Changing a minibinder against a bacterial COQ10 START domain protein

The target is a bacterial coenzyme Q-binding protein COQ10 START domain-containing protein.

Target sequence: MPYVETSIIIKAESEKVYSLACNMEKYPDYMRDVESVTVIERKDRETITDWETSVDGTPIYWKEIDYFDDKNLTITYKLIEGDLDKFEGQWKFRTVPEGTEVTLGVDFDFGIPVLEELIGPTLLVKVRENSMMMLEGMKKEIEEGLSGE

Starting binder: EDKDEKLAKELFKELDYIIKKKIKKKKIKLSKKDISKFFTDESVDKYIEELEKNHPNSLIKSVVKKIKSLFDKGQLDALFVVILRVSLFFKRQ

All structures and binding effects here are computed, and would need experiments to confirm them.

The first step changes the binder's V to R at position 81 and S to P at position 87. V81 grazes target D56 and T58, while S87 rests on target L115. Compared with the starting design, our first incumbent, the pair is predicted to preserve affinity. R81 hydrogen bonds to the backbone of D56 and P87 shifts to target I112, but binder F80 loses target V55. Gains and losses seem to cancel, and the incumbent stays.

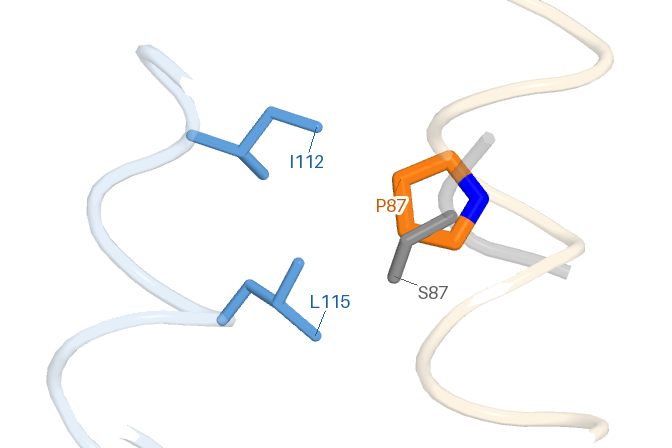
S to P at position 87 with target I112 and L115, showing the old side chain in gray, the new one in orange and target residues in blue. The close-ups each come from a single predicted structure, whose polar contacts are dashed; the text goes by what most predictions agree on, which may be fewer bonds.

Next come Y to F at position 47, L to I at 84 and L to N at 88. Y47 lies against target V114 and L118, L84 against V55 and T58, and L88 against F110. These mutations are expected to lower affinity sharply, and the model cannot place the binder reliably. A polar asparagine may be a poor partner for F110, though the lost hydroxyl or reshaped leucine could also matter.

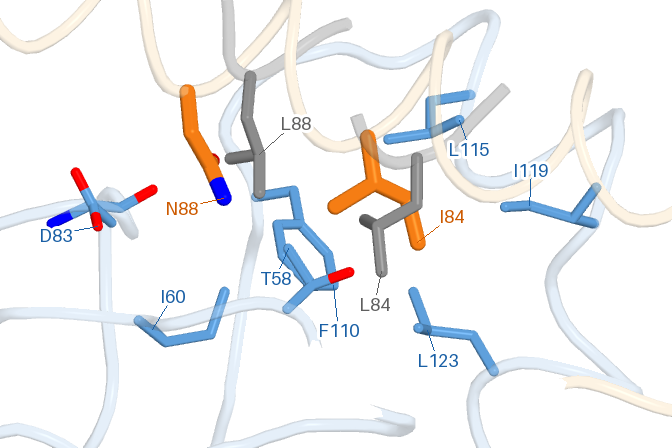
L to I at position 84 and L to N at 88, with target residues including T58, F110 and I119.

The third step makes I to A at position 35 and F to D at 80. I35 only brushes target T122, whereas F80 nestles among target V55, I119, T122, L123 and K126. The variant is predicted to lose affinity, and has no convincing bound structure. Putting a carboxylate into that largely hydrophobic patch is the likelier cause.

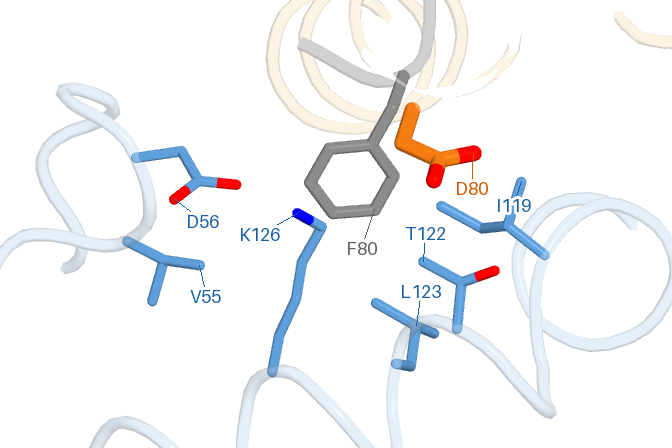
F to D at position 80, with target V55, I119, T122, L123 and K126.

Now I goes to L at position 35, beside target T122, and R to I at 85. R85 leans on target T58 and hydrogen bonds to the backbone of G57. Compared with the incumbent, this is predicted to reduce affinity greatly, leaving the binding mode uncertain. Isoleucine's side chain cannot donate a hydrogen bond, which may explain some of the loss.

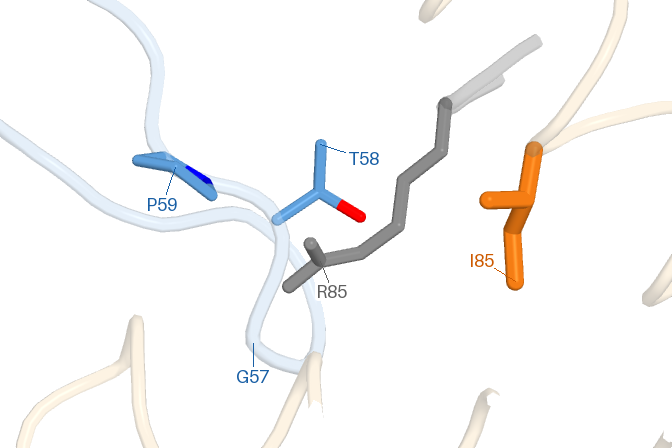
R to I at position 85, with the variant laid onto the earlier design's pose beside target G57, T58 and P59.

The following step combines K to D at position 29, V to A at 44 and K to Y at 91. K29 skims target K126 and E129, and V44 skims L118. K91 forms a salt bridge with target D85, hydrogen bonds to the F110 backbone and touches I112. The mutations are expected to lower affinity, and no dependable complex emerges. Losing the charge that pairs with D85 is a plausible reason.

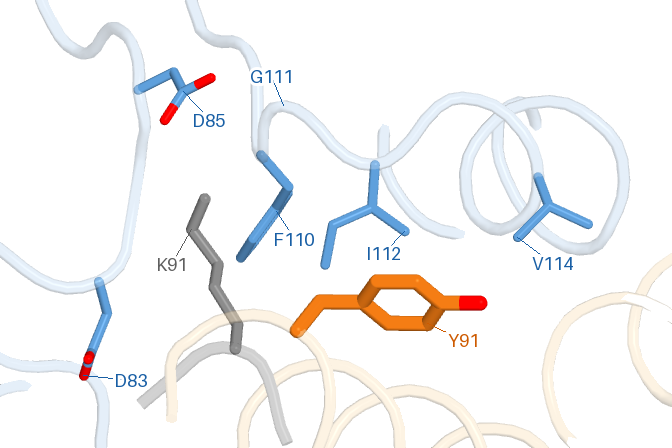
K to Y at position 91, with target D85, F110 and I112 among the residues drawn.

Step six tries F to L at position 80, in the hydrophobic patch, and R to A at 92. R92 reaches target Y61, the P59 backbone and, through a salt bridge, D83. The variant is predicted to keep about the incumbent's affinity, and is not adopted. L80 holds target I119, T122 and K126, while A92 makes no lasting contact. Apparently a smaller hydrophobe can serve at 80, and the arginine is dispensable here.

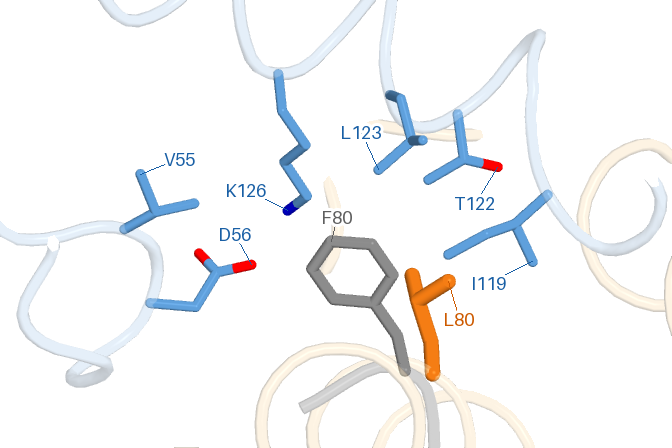
F to L at position 80, with target V55, I119, T122, L123 and K126.

Then L goes to A at position 30, and S to P again at 87. L30 packs against target T122, V125 and K126, and S87 against L115. The pair is predicted to preserve affinity, so the incumbent stands. The binder shifts: A30 loses touch with the target, P87 meets target I112, and binder F38 picks up T122. That repacking may make up for the missing leucine.

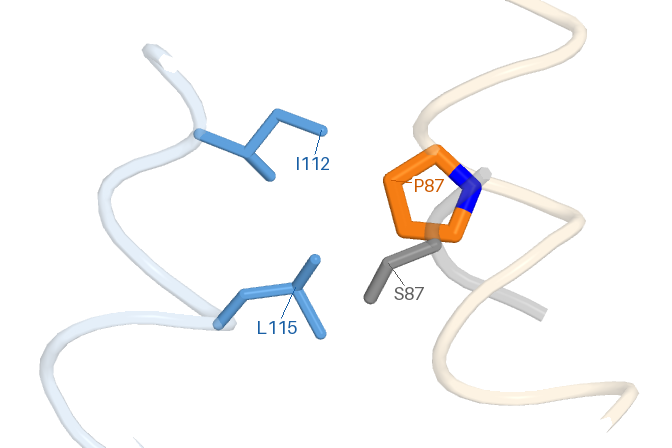
S to P at position 87, with target I112 and L115.

The eighth step revisits both sites, with L to Y at position 30 and S to T at 87, and adds E to R at 50, where the glutamate lies on target V114. These mutations are expected to leave affinity intact, and none is kept. Y30 retains the leucine's partners and hydrogen bonds to target K126, while T87 adds I112. R50 still touches V114, suggesting that this contact depends little on charge.

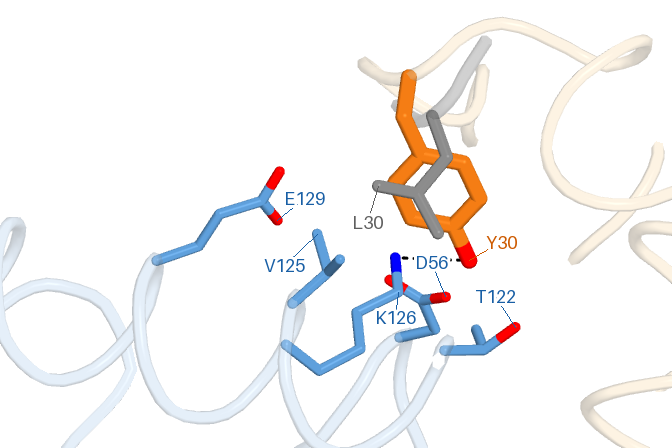
L to Y at position 30, with target residues including T122, V125 and K126.

Next, L to A at position 30, again trimming the side chain on target T122, V125 and K126, is paired with S to T at 43, which grazes target L118. The variant is predicted to gain affinity and becomes the incumbent. A30 again makes no lasting contact and binder F38 gains T122, but now T43 packs against L118. Threonine's extra methyl may suit that leucine, although it is never tested alone.

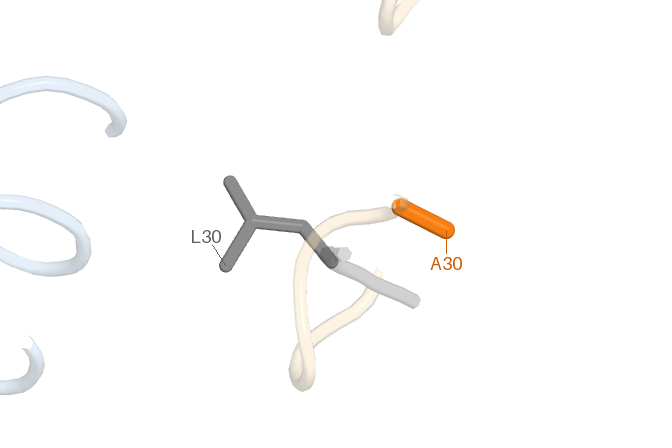
L to A at position 30, with the old binder laid onto the new pose and no target residue near enough to draw.

Step ten makes I to V at position 35, K to I at 91 and R to E at 92. I35 now packs on target T122, while K91 and R92 pair with target D85 and D83. The mutations are predicted to reduce affinity severely, with no reliable placement of the binder. Both salt bridges become impossible, and a glutamate facing those aspartates probably adds repulsion.

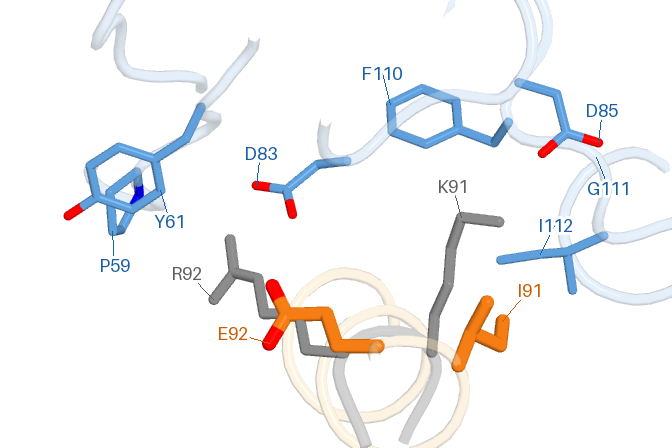
K to I at position 91 and R to E at 92, with target residues including D83, D85 and F110.

The next mutations are I to E at position 35, S to F at 36 and F to G at 38. I35 touches target T122, S36 has no regular partner, and F38 covers target P121 and T122. Together they are expected to raise affinity greatly, and all are carried forward. E35 hydrogen bonds through its backbone to T122, packs on T122 and V125, and forms a salt bridge with K126, despite the nearby negative charge of target E129. F36 also meets T122, binder K37 gains P121, and binder Y47 gains L115. Glycine may let this stretch settle against the target helix, but the credit belongs to the group.

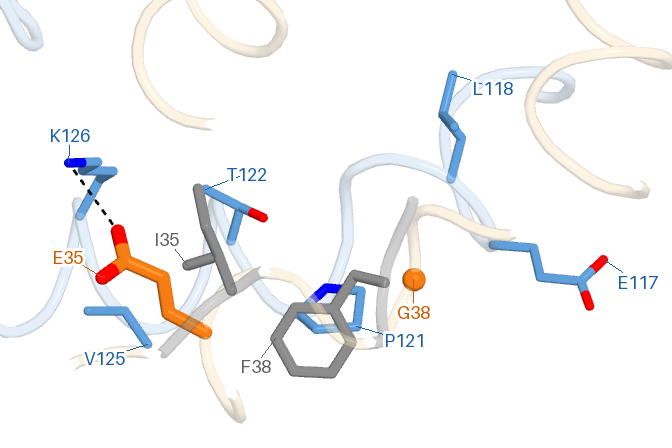
I to E at position 35 and F to G at 38, with target residues including P121, T122, V125 and K126.

Then come E to Y at position 35, I to Y at 83 and L to N at 88. E35 has the contacts just described, I83 sits on target L118, and L88 on target D83 and F110. The variant is predicted to lose a great deal of affinity, and its position on the target is unresolved. Tyrosine cannot keep the K126 salt bridge and may crowd position 83, while asparagine again takes a hydrophobic partner from F110.

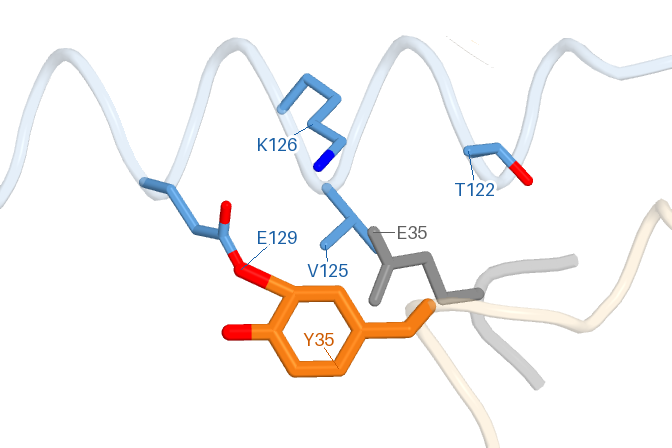
E to Y at position 35, with target T122, V125, K126 and E129.

Step thirteen makes G to Y at position 38 and Y to I at 47. G38 lightly contacts target E117, L118 and P121, and Y47 spans V114, L115 and L118. The pair is predicted to reduce affinity markedly. Y38 packs on P121, but binder K37 loses that contact, E35 loses its backbone-to-backbone bond and packing with T122, and I47 misses L115. A ring at 38 may push the neighboring residues away, while isoleucine covers less surface than tyrosine.

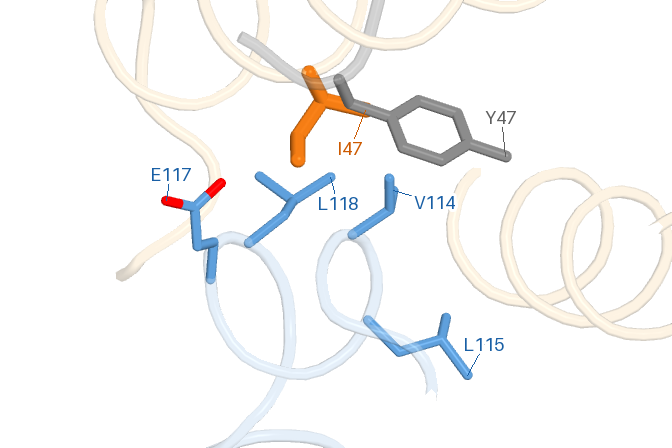
Y to I at position 47, with target V114, L115, E117 and L118.

Now L goes to Y at position 7, K to D at 32 and I to V at 83. Only I83 has a consistent partner, target L118. The mutations are expected to leave affinity about the same, and the incumbent remains. Y7 and D32 stay out of the interface, while V83 touches L118 and I119. Position 83 appears to tolerate a smaller side chain.

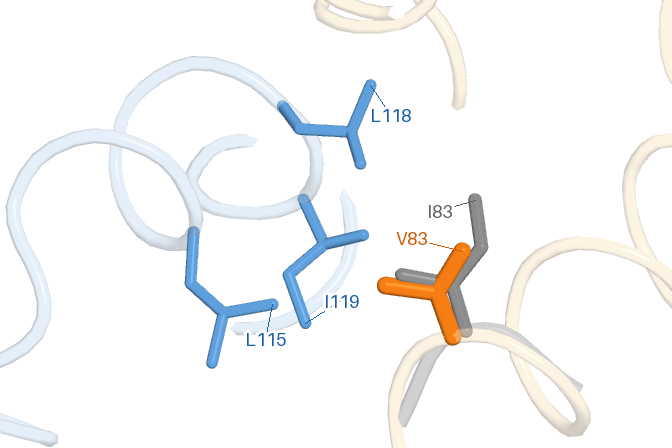
I to V at position 83, with target L115, L118 and I119.

The following step brings G to F at position 38, F to L at 39 and L to K at 88. G38 skirts target P121, F39 packs on L118 and I119, and L88 on D83 and F110. The variant is predicted to lose much of its affinity, with no trustworthy bound structure. Restoring bulk at 38 and putting a charge against F110 are both plausible causes.

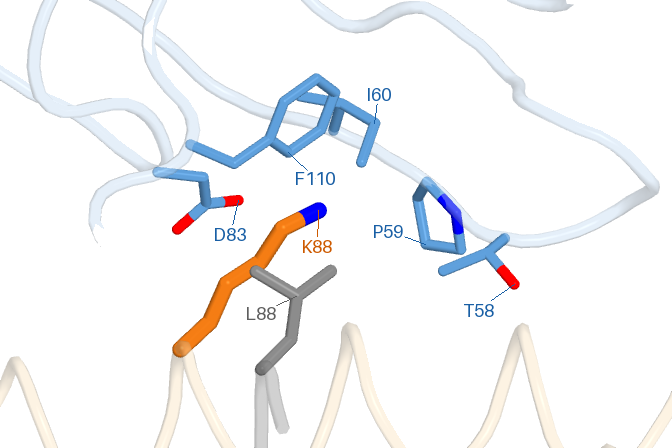
L to K at position 88, with target residues including D83 and F110.

F to L at position 39, over target L118 and I119, returns alongside K to N at 25, which has no regular contact. This pair is predicted to preserve affinity and is not kept. L39 holds only L118, and binder K46 loses its salt bridge to target E117. Since leucine is tolerated here, the previous loss more likely came from position 38 or 88.

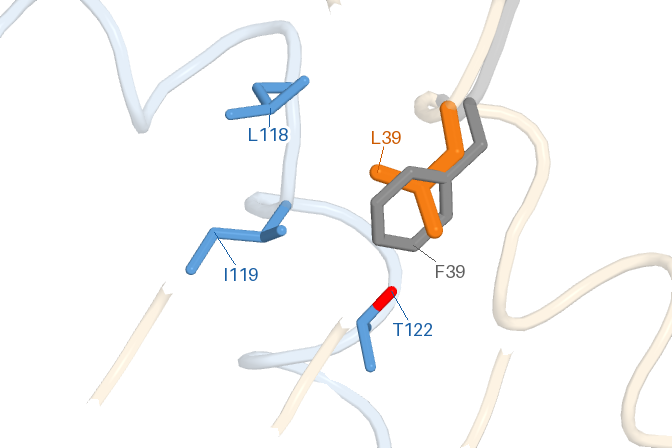
F to L at position 39, with target L115's helix neighbors L118, I119 and T122.

Step seventeen makes K to R at position 46 and I to A at 83. K46 pairs with target E117, and I83 rests on target L118. The mutations are expected to raise affinity, giving a new incumbent. R46 keeps the salt bridge and A83 barely reaches the target, while binder V44 gains L118 and binder L84 gains I119. Less bulk at 83 may let these neighbors close in, though arginine could contribute too.

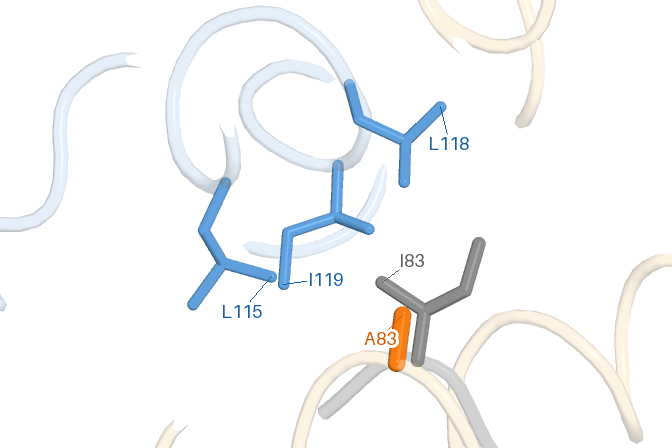
I to A at position 83, with target L115, L118 and I119.

Next are F to L at position 36, Y to H at 47 and R to G at 85. F36 touches target T122, Y47 covers V114, L115 and L118, and R85 hydrogen bonds to G57 and T58. The variant is predicted to lose affinity heavily. L36 keeps T122, but H47 misses L115, G85 makes neither hydrogen bond, and binder E35 loses its salt bridge to K126. The interface seems to loosen in several places at once.

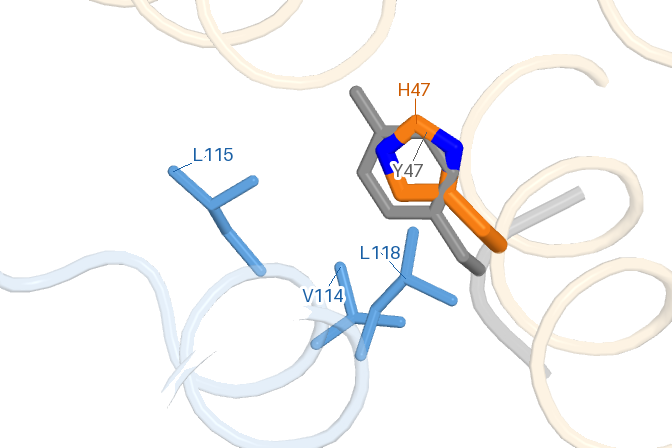
Y to H at position 47, with target V114, L115 and L118.

The best design is therefore the one from step seventeen, carrying A30, E35, F36, G38, T43, R46 and A83. Its interface is modelled with confidence, and its predicted binding is far better than the starting design's.

Final binder: EDKDEKLAKELFKELDYIIKKKIKKKKIKASKKDEFKGFTDETVDRYIEELEKNHPNSLIKSVVKKIKSLFDKGQLDALFVVALRVSLFFKRQ

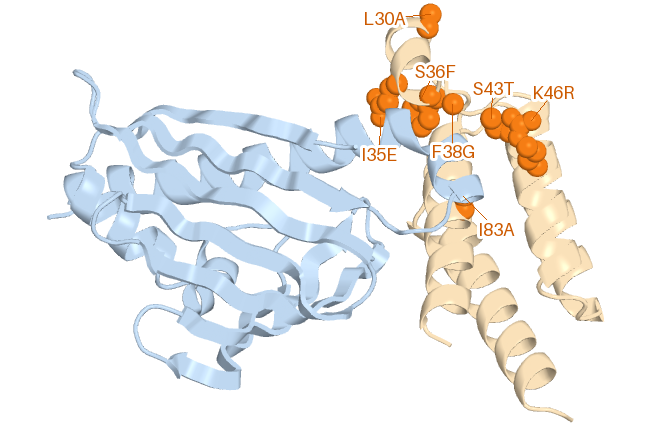
The whole final complex, with the target in pale blue, the binder in pale orange and side chains that differ from the start as orange spheres.

The predictions favor hydrophobic cover for the target's helical surface from V114 to K126, supplied by binder F39, Y47, F80 and L84, with help from F36 and T43. Leucine is tolerated at 39 and 80. Around that core they favor complementary polar groups: E35 facing target K126, R46 facing E117, K91 facing D85, and R85 bonding to G57 and T58. They also favor leucine at 88, against target F110, and small residues at 38 and 83. Positions 30, 50 and 87 look permissive.

The predictions discourage acids at 80 or 92, polar residues at 88, rings at 83 or at 38 once E35 is in place, and replacing Y47, R85 or K91. Each of these was tried alongside other mutations, so the blame assigned to any one position remains an inference.